A binder to this site on Campanilevirus glutaredoxin faces a mixed chemical problem. It must cover methionine and leucine side chains on the target's strands while accommodating the charged groups around them, which are costly to bury without a partner. Here a nanobody is altered round by round, and each variant is compared with the incumbent, the best design so far. All structures and outcomes come from computation, not laboratory measurement.

Target sequence: MITIMSKEGCPYCERAIKISEIRGVNHLVLKLGSDFSREEMIAKAPKGHETFPLILDHKDQPIGGFKEYSEWLVNGGK

Starting nanobody: QVQLVETGGGLVQPGGSLRLSCTASGFTSGTKLMTWYRQAPGKQRELVAVINARTGKKNYTDSVRGRFTISRDNTKNMVYLQMNSLKPEDTAVYYCNVNFNSSWGQGTQVTVSS

The two are predicted to dock like this:
């Protein structure tokens, strides 16, 4: 299962969720404030990644943002 | 400082059941997520199950869906993992975590072997 760390009013977060649904990817959606803090997201992120979404793989390792997630899916990550 | 103590592991035959427990203490903010991970020998730690403490929503990795159940005790900061229909592939050290905490407990060993 992959994890989508999201926030309100985030178009790329919405796109990441939608592509996960369309492709049948098992995913968990978390919301900034309700489910995690910005500090917690930054601690999980690659150095210098402070934007949303942050997507984590099934080993809780960062894939990256929407672009990196899309590339990961094309390369057979699921 | 957050402290995590996992218990309930053991040796069990294929098809057997175990119930893991996790006690979490030392929070400076409220519990939001409670998670189980596992690490098989020579592999990276992987996510197994998660429960959102606010909503009660649960999710599982595909290999355990329908066999494992995560639950929590709302009054005691405890999380459980009920593991049914255990397979040799489930052999691992199991760890809990809360709120993506950077500190880990010692874990509890689960061994599924005939």
């Amino acid at each position: 299962m992959i994890t989508i760390m999201s926030k309100e009013g985030c178009p790329y977060c919405e796109r990441a969720i939608k592509i996960s649904e369309i492709r049948g990817v098992n995913h968990l959606v978390l919301k900034l404030g309700s489910d995690f803090s910005r500090e917690e997201m930054i601690a999980k992120a690659p150095k210098g990644h402070e934007t949303f979404p942050l997507i984590l793989d099934h080993k809780d390792q960062p894939i990256g943002g929407f672009k990196e997630y899309s590339e990961w899916l094309v390369n057979g990550g699921k | 400082q957050v402290q995590l103590v996992e218990t309930g592991g053991g040796l069990v035959q294929p098809g057997g059941s175990l119930r893991l427990s996790c006690t979490a203490s030392g929070f400076t903010s409220g519990t939001k997520l409670m998670t189980w991970y596992r690490q098989a020998p020579g592999k990276q730690r992987e996510l197994v199950a998660v429960i959102n403490a606010r909503t009660g929503k649960k999710n599982y990795t595909d290999s355990v869906r329908g066999r494992f159940t995560i639950s929590r005790d709302n009054t005691k900061n405890m999380v459980y993992l009920q593991m049914n229909s255990l397979k040799p592939e489930d052999t691992a050290v199991y760890y809990c975590n809360v709120n993506f905490n950077s500190s880990w407990g010692q874990g509890t060993q689960v061994t599924v072997s005939s």

Residues are numbered sequentially along each chain, not by an antibody scheme. Substitutions are always in the binder.

## Round 1: positions 32 and 100

Lys32His with Phe100Gly ranks far worse. In the starting binder, CDR1's Lys32 rests against target Asp35, and CDR3's Phe100 sits among target Met5, Leu30, Phe36 and Lys44. The variant cannot be placed reliably, but glycine would presumably leave that largely hydrophobic patch uncovered.

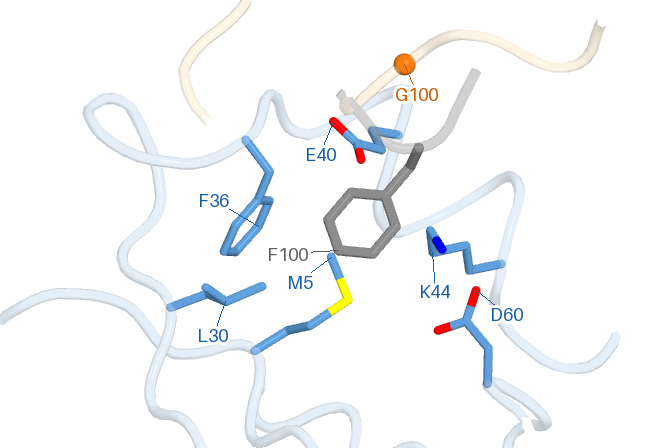
Phe100Gly near target Met5, Leu30, Phe36 and Lys44, with the old side chain gray, the new one orange and target residues blue. These views use one predicted model apiece and draw its polar contacts as dashes; the description keeps to bonds found in a majority of the models.

## Round 2: positions 33 and 52

Pairing Leu33Gly with Asn52Asp sharply reduces predicted binding and leaves the pose uncertain. Glycine removes the CDR1 side chain that touches target Leu30. In CDR2, aspartate replaces a hydrogen-bond partner of target Asp35 with a like charge, which may repel it.

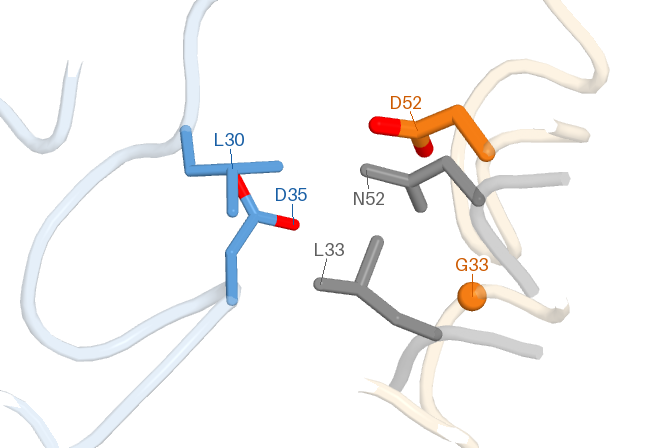
Asn52Asp and Leu33Gly beside target Leu30 and Asp35.

## Round 3: positions 59 and 100

Asn59Thr plus Phe100Thr ranks far below the incumbent, with no dependable pose. The binder's Asn59, in CDR2, touches target Met1 and hydrogen-bonds to target Asn26 and the His27 backbone. Threonine may be too short to reproduce either these bonds or the ring's packing.

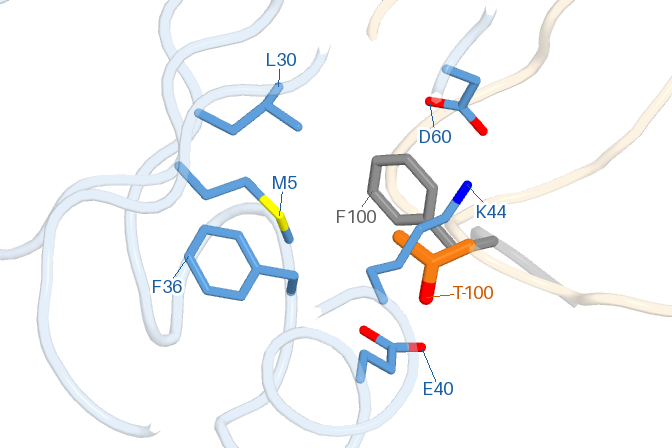
Phe100Thr with target Met5, Leu30, Phe36 and Lys44.

## Round 4: positions 54 and 100

With Arg54Tyr and Phe100Tyr, predicted binding is greatly reduced. CDR2 loses the charge behind its salt bridge to target Asp35, while the CDR3 ring gains a hydroxyl. No trustworthy complex emerges, and the two effects cannot be separated.

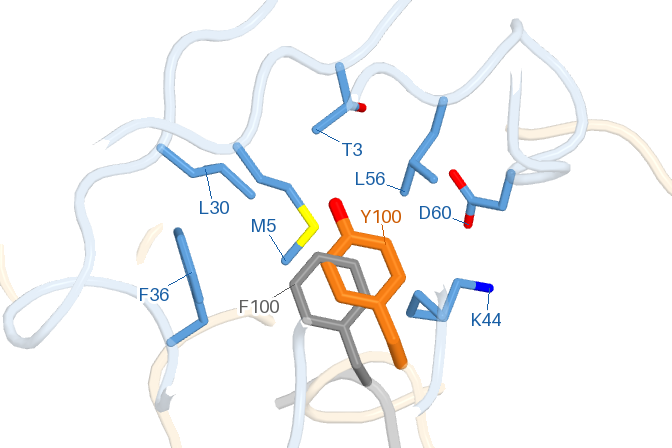
Phe100Tyr among target Met5, Leu30, Phe36 and Leu56.

## Round 5: positions 32 and 54

Lys32Tyr and Arg54His together rank worse. Both replace flexible, positive side chains beside target Asp35 with rings carrying little or no charge. Weaker attraction to that acidic loop is plausible, though the variant's placement is unresolved.

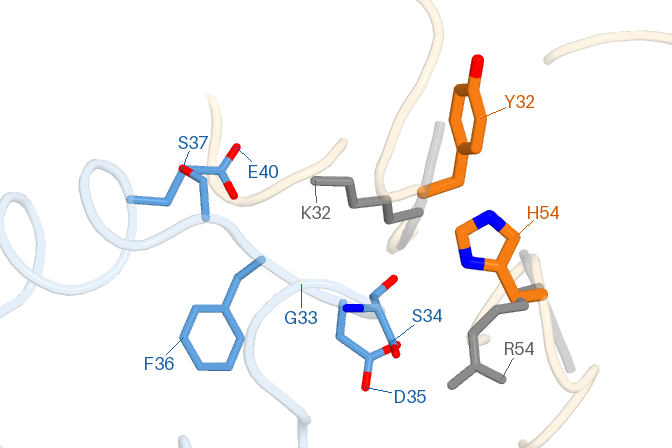
Lys32Tyr and Arg54His near target Ser34, Asp35 and Glu40.

## Round 6: positions 32, 99 and 100

Combining Lys32Arg, Asn99Tyr and Phe100Tyr reduces predicted binding. The binder's Arg32 touches target Ser34 and Asp35. Its Tyr99 reaches target Leu30, Lys44 and Leu56 and hydrogen-bonds to Asp60, whereas asparagine only grazed Glu40. However, binder Tyr100 leaves the hydrophobic patch for target Glu40, suggesting that the adjacent rings compete for space.

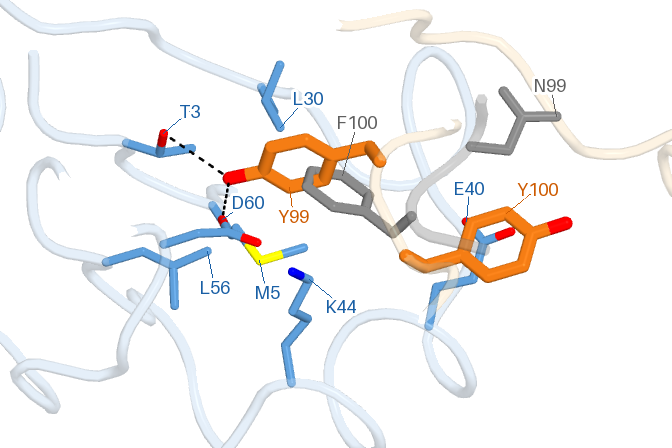
Phe100Tyr and Asn99Tyr with target Leu30, Glu40, Lys44 and Asp60.

## Round 7: positions 33 and 54

The Leu33Val, Arg54Leu variant ranks far worse and has no reliable pose. The shorter valine may fail to reach target Leu30, and leucine cannot form a salt bridge with target Asp35.

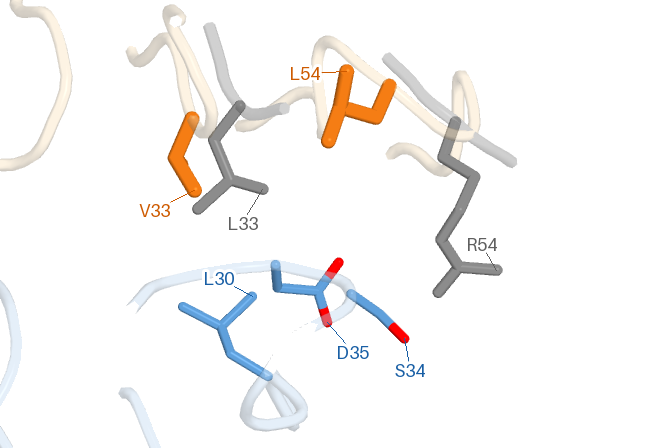
Leu33Val and Arg54Leu beside target Leu30, Ser34 and Asp35.

## Round 8: positions 99 and 100

Predicted binding falls steeply with Asn99Val and Phe100Asp, so the starting design remains the incumbent. The binder's Asn99 has little contact to lose, while a carboxylate seems poorly suited to target Met5, Leu30 and Phe36. The modelled complex is too uncertain to confirm this.

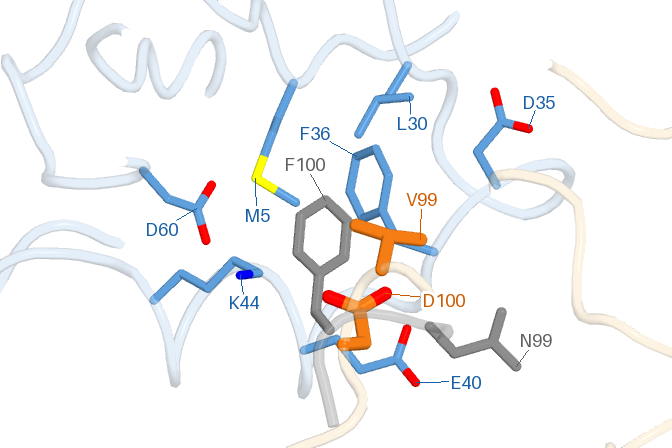
Phe100Asp and Asn99Val near target Met5, Leu30, Phe36 and Glu40.

## Round 9: positions 30 and 32

Gly30Ser with Lys32Arg ranks far better, and both CDR1 substitutions are carried forward. The binder's Arg32 still lies against target Asp35, but adds a hydrogen bond to its backbone and a salt bridge to target Glu40. Arginine's broad guanidinium group plausibly spans partners that lysine cannot. Binder Ser30 makes no lasting contact, though it could influence the loop's shape.

Elsewhere, binder Gln44 gains a hydrogen bond to target Lys59, and binder Asn59 trades its bond to target His27 for contact with Leu28.

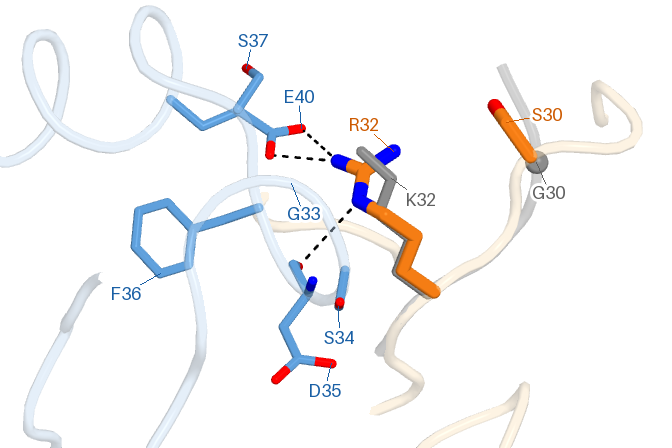
Lys32Arg and Gly30Ser with target Asp35, Phe36 and Glu40.

## Round 10: positions 54, 59 and 100

Arg54Gln, Asn59Asp and Phe100His strongly reduce predicted binding, leaving no credible pose. The incumbent's Arg54 now only brushes target Ser34. The likelier costs are a new charge beside target Met1 and Leu28, and a smaller, more polar ring on the hydrophobic patch.

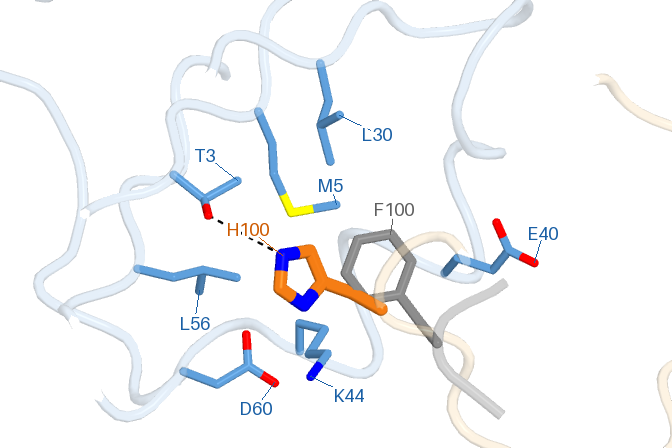
Phe100His near target Met5, Leu30, Lys44 and Leu56.

## Round 11: positions 32 and 59

Arg32Lys combined with Asn59Met ranks far worse. Restoring lysine probably forfeits arginine's bonds to target Asp35 and Glu40, while methionine lengthens the side chain facing target Met1 and Leu28. Either could matter, and the variant's own geometry is uncertain.

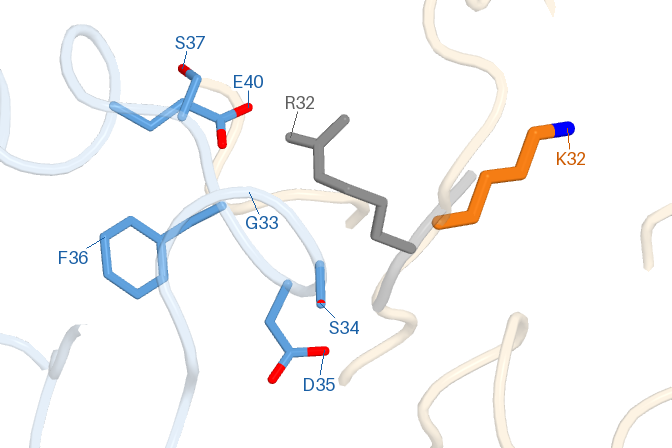
Arg32Lys near target Asp35 and Glu40, with the variant superimposed on the earlier design's pose.

## Round 12: positions 52 and 99

Asn52Lys and Asn99Arg improve predicted binding, and both enter the incumbent. Binder Lys52 replaces a hydrogen bond to target Asp35 with a salt bridge and also bonds to the target's Val29 backbone. Binder Arg99 pairs with target Asp60 and hydrogen-bonds to Thr3. Matching these acids with positive charges appears to outweigh binder Arg32's lost bond to the target backbone.

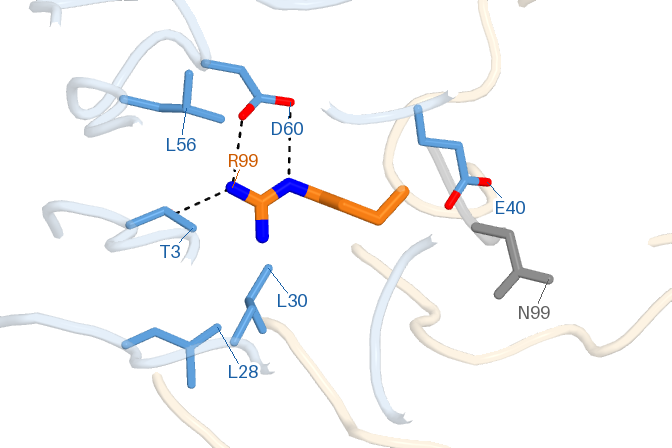
Asn99Arg with target Thr3, Glu40 and Asp60.

## Round 13: positions 99, 100 and 101

Arg99Asn, Phe100Met and Asn101Ser leave the ranking about level, and the incumbent stays. The bonds to target Thr3 and Asp60 disappear, binder Met100 touches only target Lys44, and binder position 101 has no stable contact before or after. The contacts do not explain why these losses cost so little.

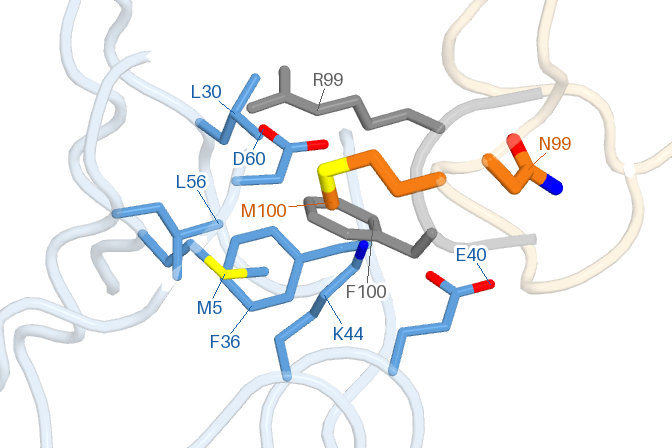
Phe100Met and Arg99Asn near target Leu30, Glu40, Lys44 and Asp60.

## Round 14: positions 53, 58 and 99

Predicted binding is essentially unchanged by Ala53Val, Lys58Leu and Arg99Asn, and none is kept. Neither CDR2 position steadily engages the target. The salt bridge to target Asp60 again seems dispensable, hinting that binder Lys52 is the more useful half of round 12.

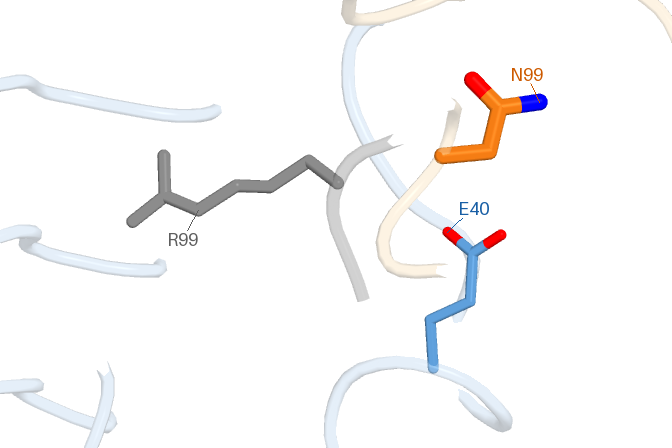
Arg99Asn beside target Glu40, with the old binder superimposed on the new pose.

## Round 15: positions 32 and 100

Arg32Met with Phe100Trp ranks worse. Tryptophan meets the same target residues as the incumbent's phenylalanine: Met5, Leu30, Phe36, Lys44 and Leu56. Uncharged methionine gives up the salt bridge to target Glu40 and the contacts with Asp35 and Phe36, making it the likelier cause.

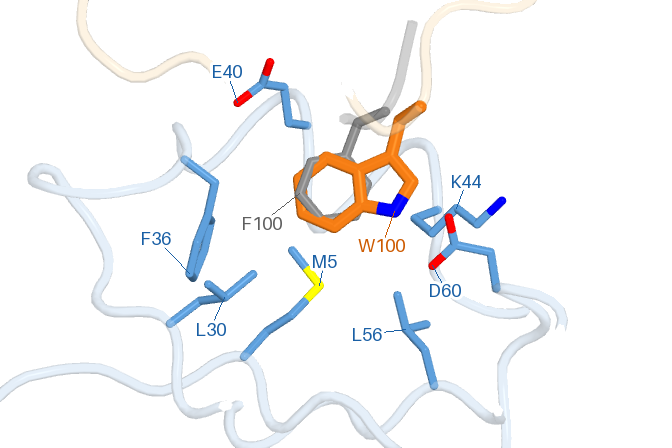
Phe100Trp among target Met5, Leu30, Phe36, Lys44 and Leu56.

## Round 16: positions 99, 100 and 101

Arg99Asn, Phe100Tyr and Asn101Ser rank better, and all three are adopted. Binder Tyr100 covers target Met5, Leu30 and Lys44 but no longer Phe36 or Leu56, while binder Asn99 and Ser101 make little or no contact. The contacts therefore do not explain the gain.

This variant differs from that of round 13 only at position 100, so tyrosine is favored over methionine here. Tyrosine also appears in the poorer variants of rounds 4 and 6, suggesting that its companions matter.

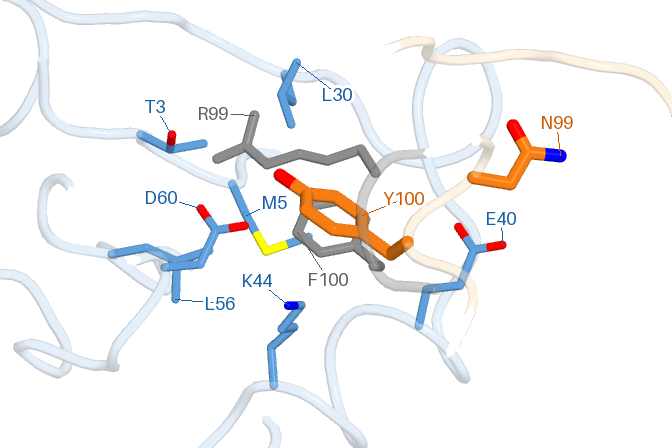
Phe100Tyr and Arg99Asn with target Met5, Leu30, Glu40 and Lys44.

## Round 17: positions 54 and 59

With Arg54Phe and Asn59Pro, predicted binding is reduced. The phenylalanine settles against target Ser34, and the proline against target Met1 and Leu28. Proline cannot supply asparagine's hydrogen bonds to target Asn26 and the His27 backbone, both present in the incumbent, and the added packing apparently fails to compensate.

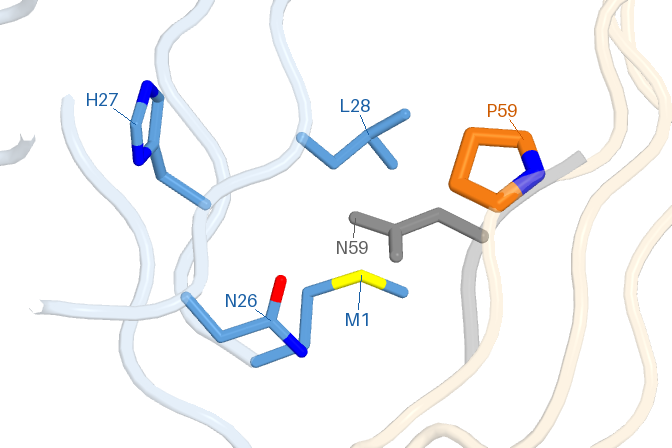
Asn59Pro beside target Met1, Asn26, His27 and Leu28.

## The resulting design

The round 16 variant is the overall best and ranks far better than the start. It carries Gly30Ser, Lys32Arg, Asn52Lys, Phe100Tyr and Asn101Ser.

Final sequence: QVQLVETGGGLVQPGGSLRLSCTASGFTSSTRLMTWYRQAPGKQRELVAVIKARTGKKNYTDSVRGRFTISRDNTKNMVYLQMNSLKPEDTAVYYCNVNYSSSWGQGTQVTVSS

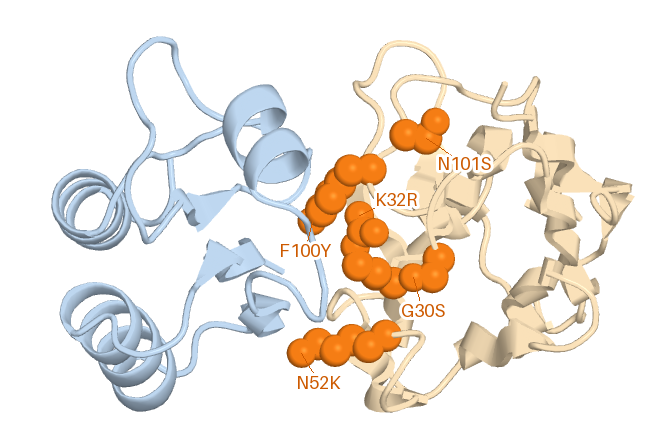
The whole final complex, with the target pale blue, the binder pale orange and side chains that differ from the start as orange spheres.

Because the substitutions come in groups, most single-position preferences are inferences. The predictions favor long, positive side chains facing the target's Asp35 and Glu40, namely arginine at binder position 32 and lysine at 52. For the patch around target Met5 and Leu30, they favor tyrosine or phenylalanine at binder position 100, supported by leucine at 33.

The best design also retains binder Asn59, Tyr60, Asp62 and Arg65 as hydrogen-bond partners for target Asn26. Its framework residues Tyr37, Gln44 and Leu47 hold the target loop from His58 to Asp60.

The predictions argue against small or charged residues at binder position 100, adjacent aromatic rings at 99 and 100, an acid at 52, a shorter side chain at 33, and replacing the binder's Arg32 or Asn59.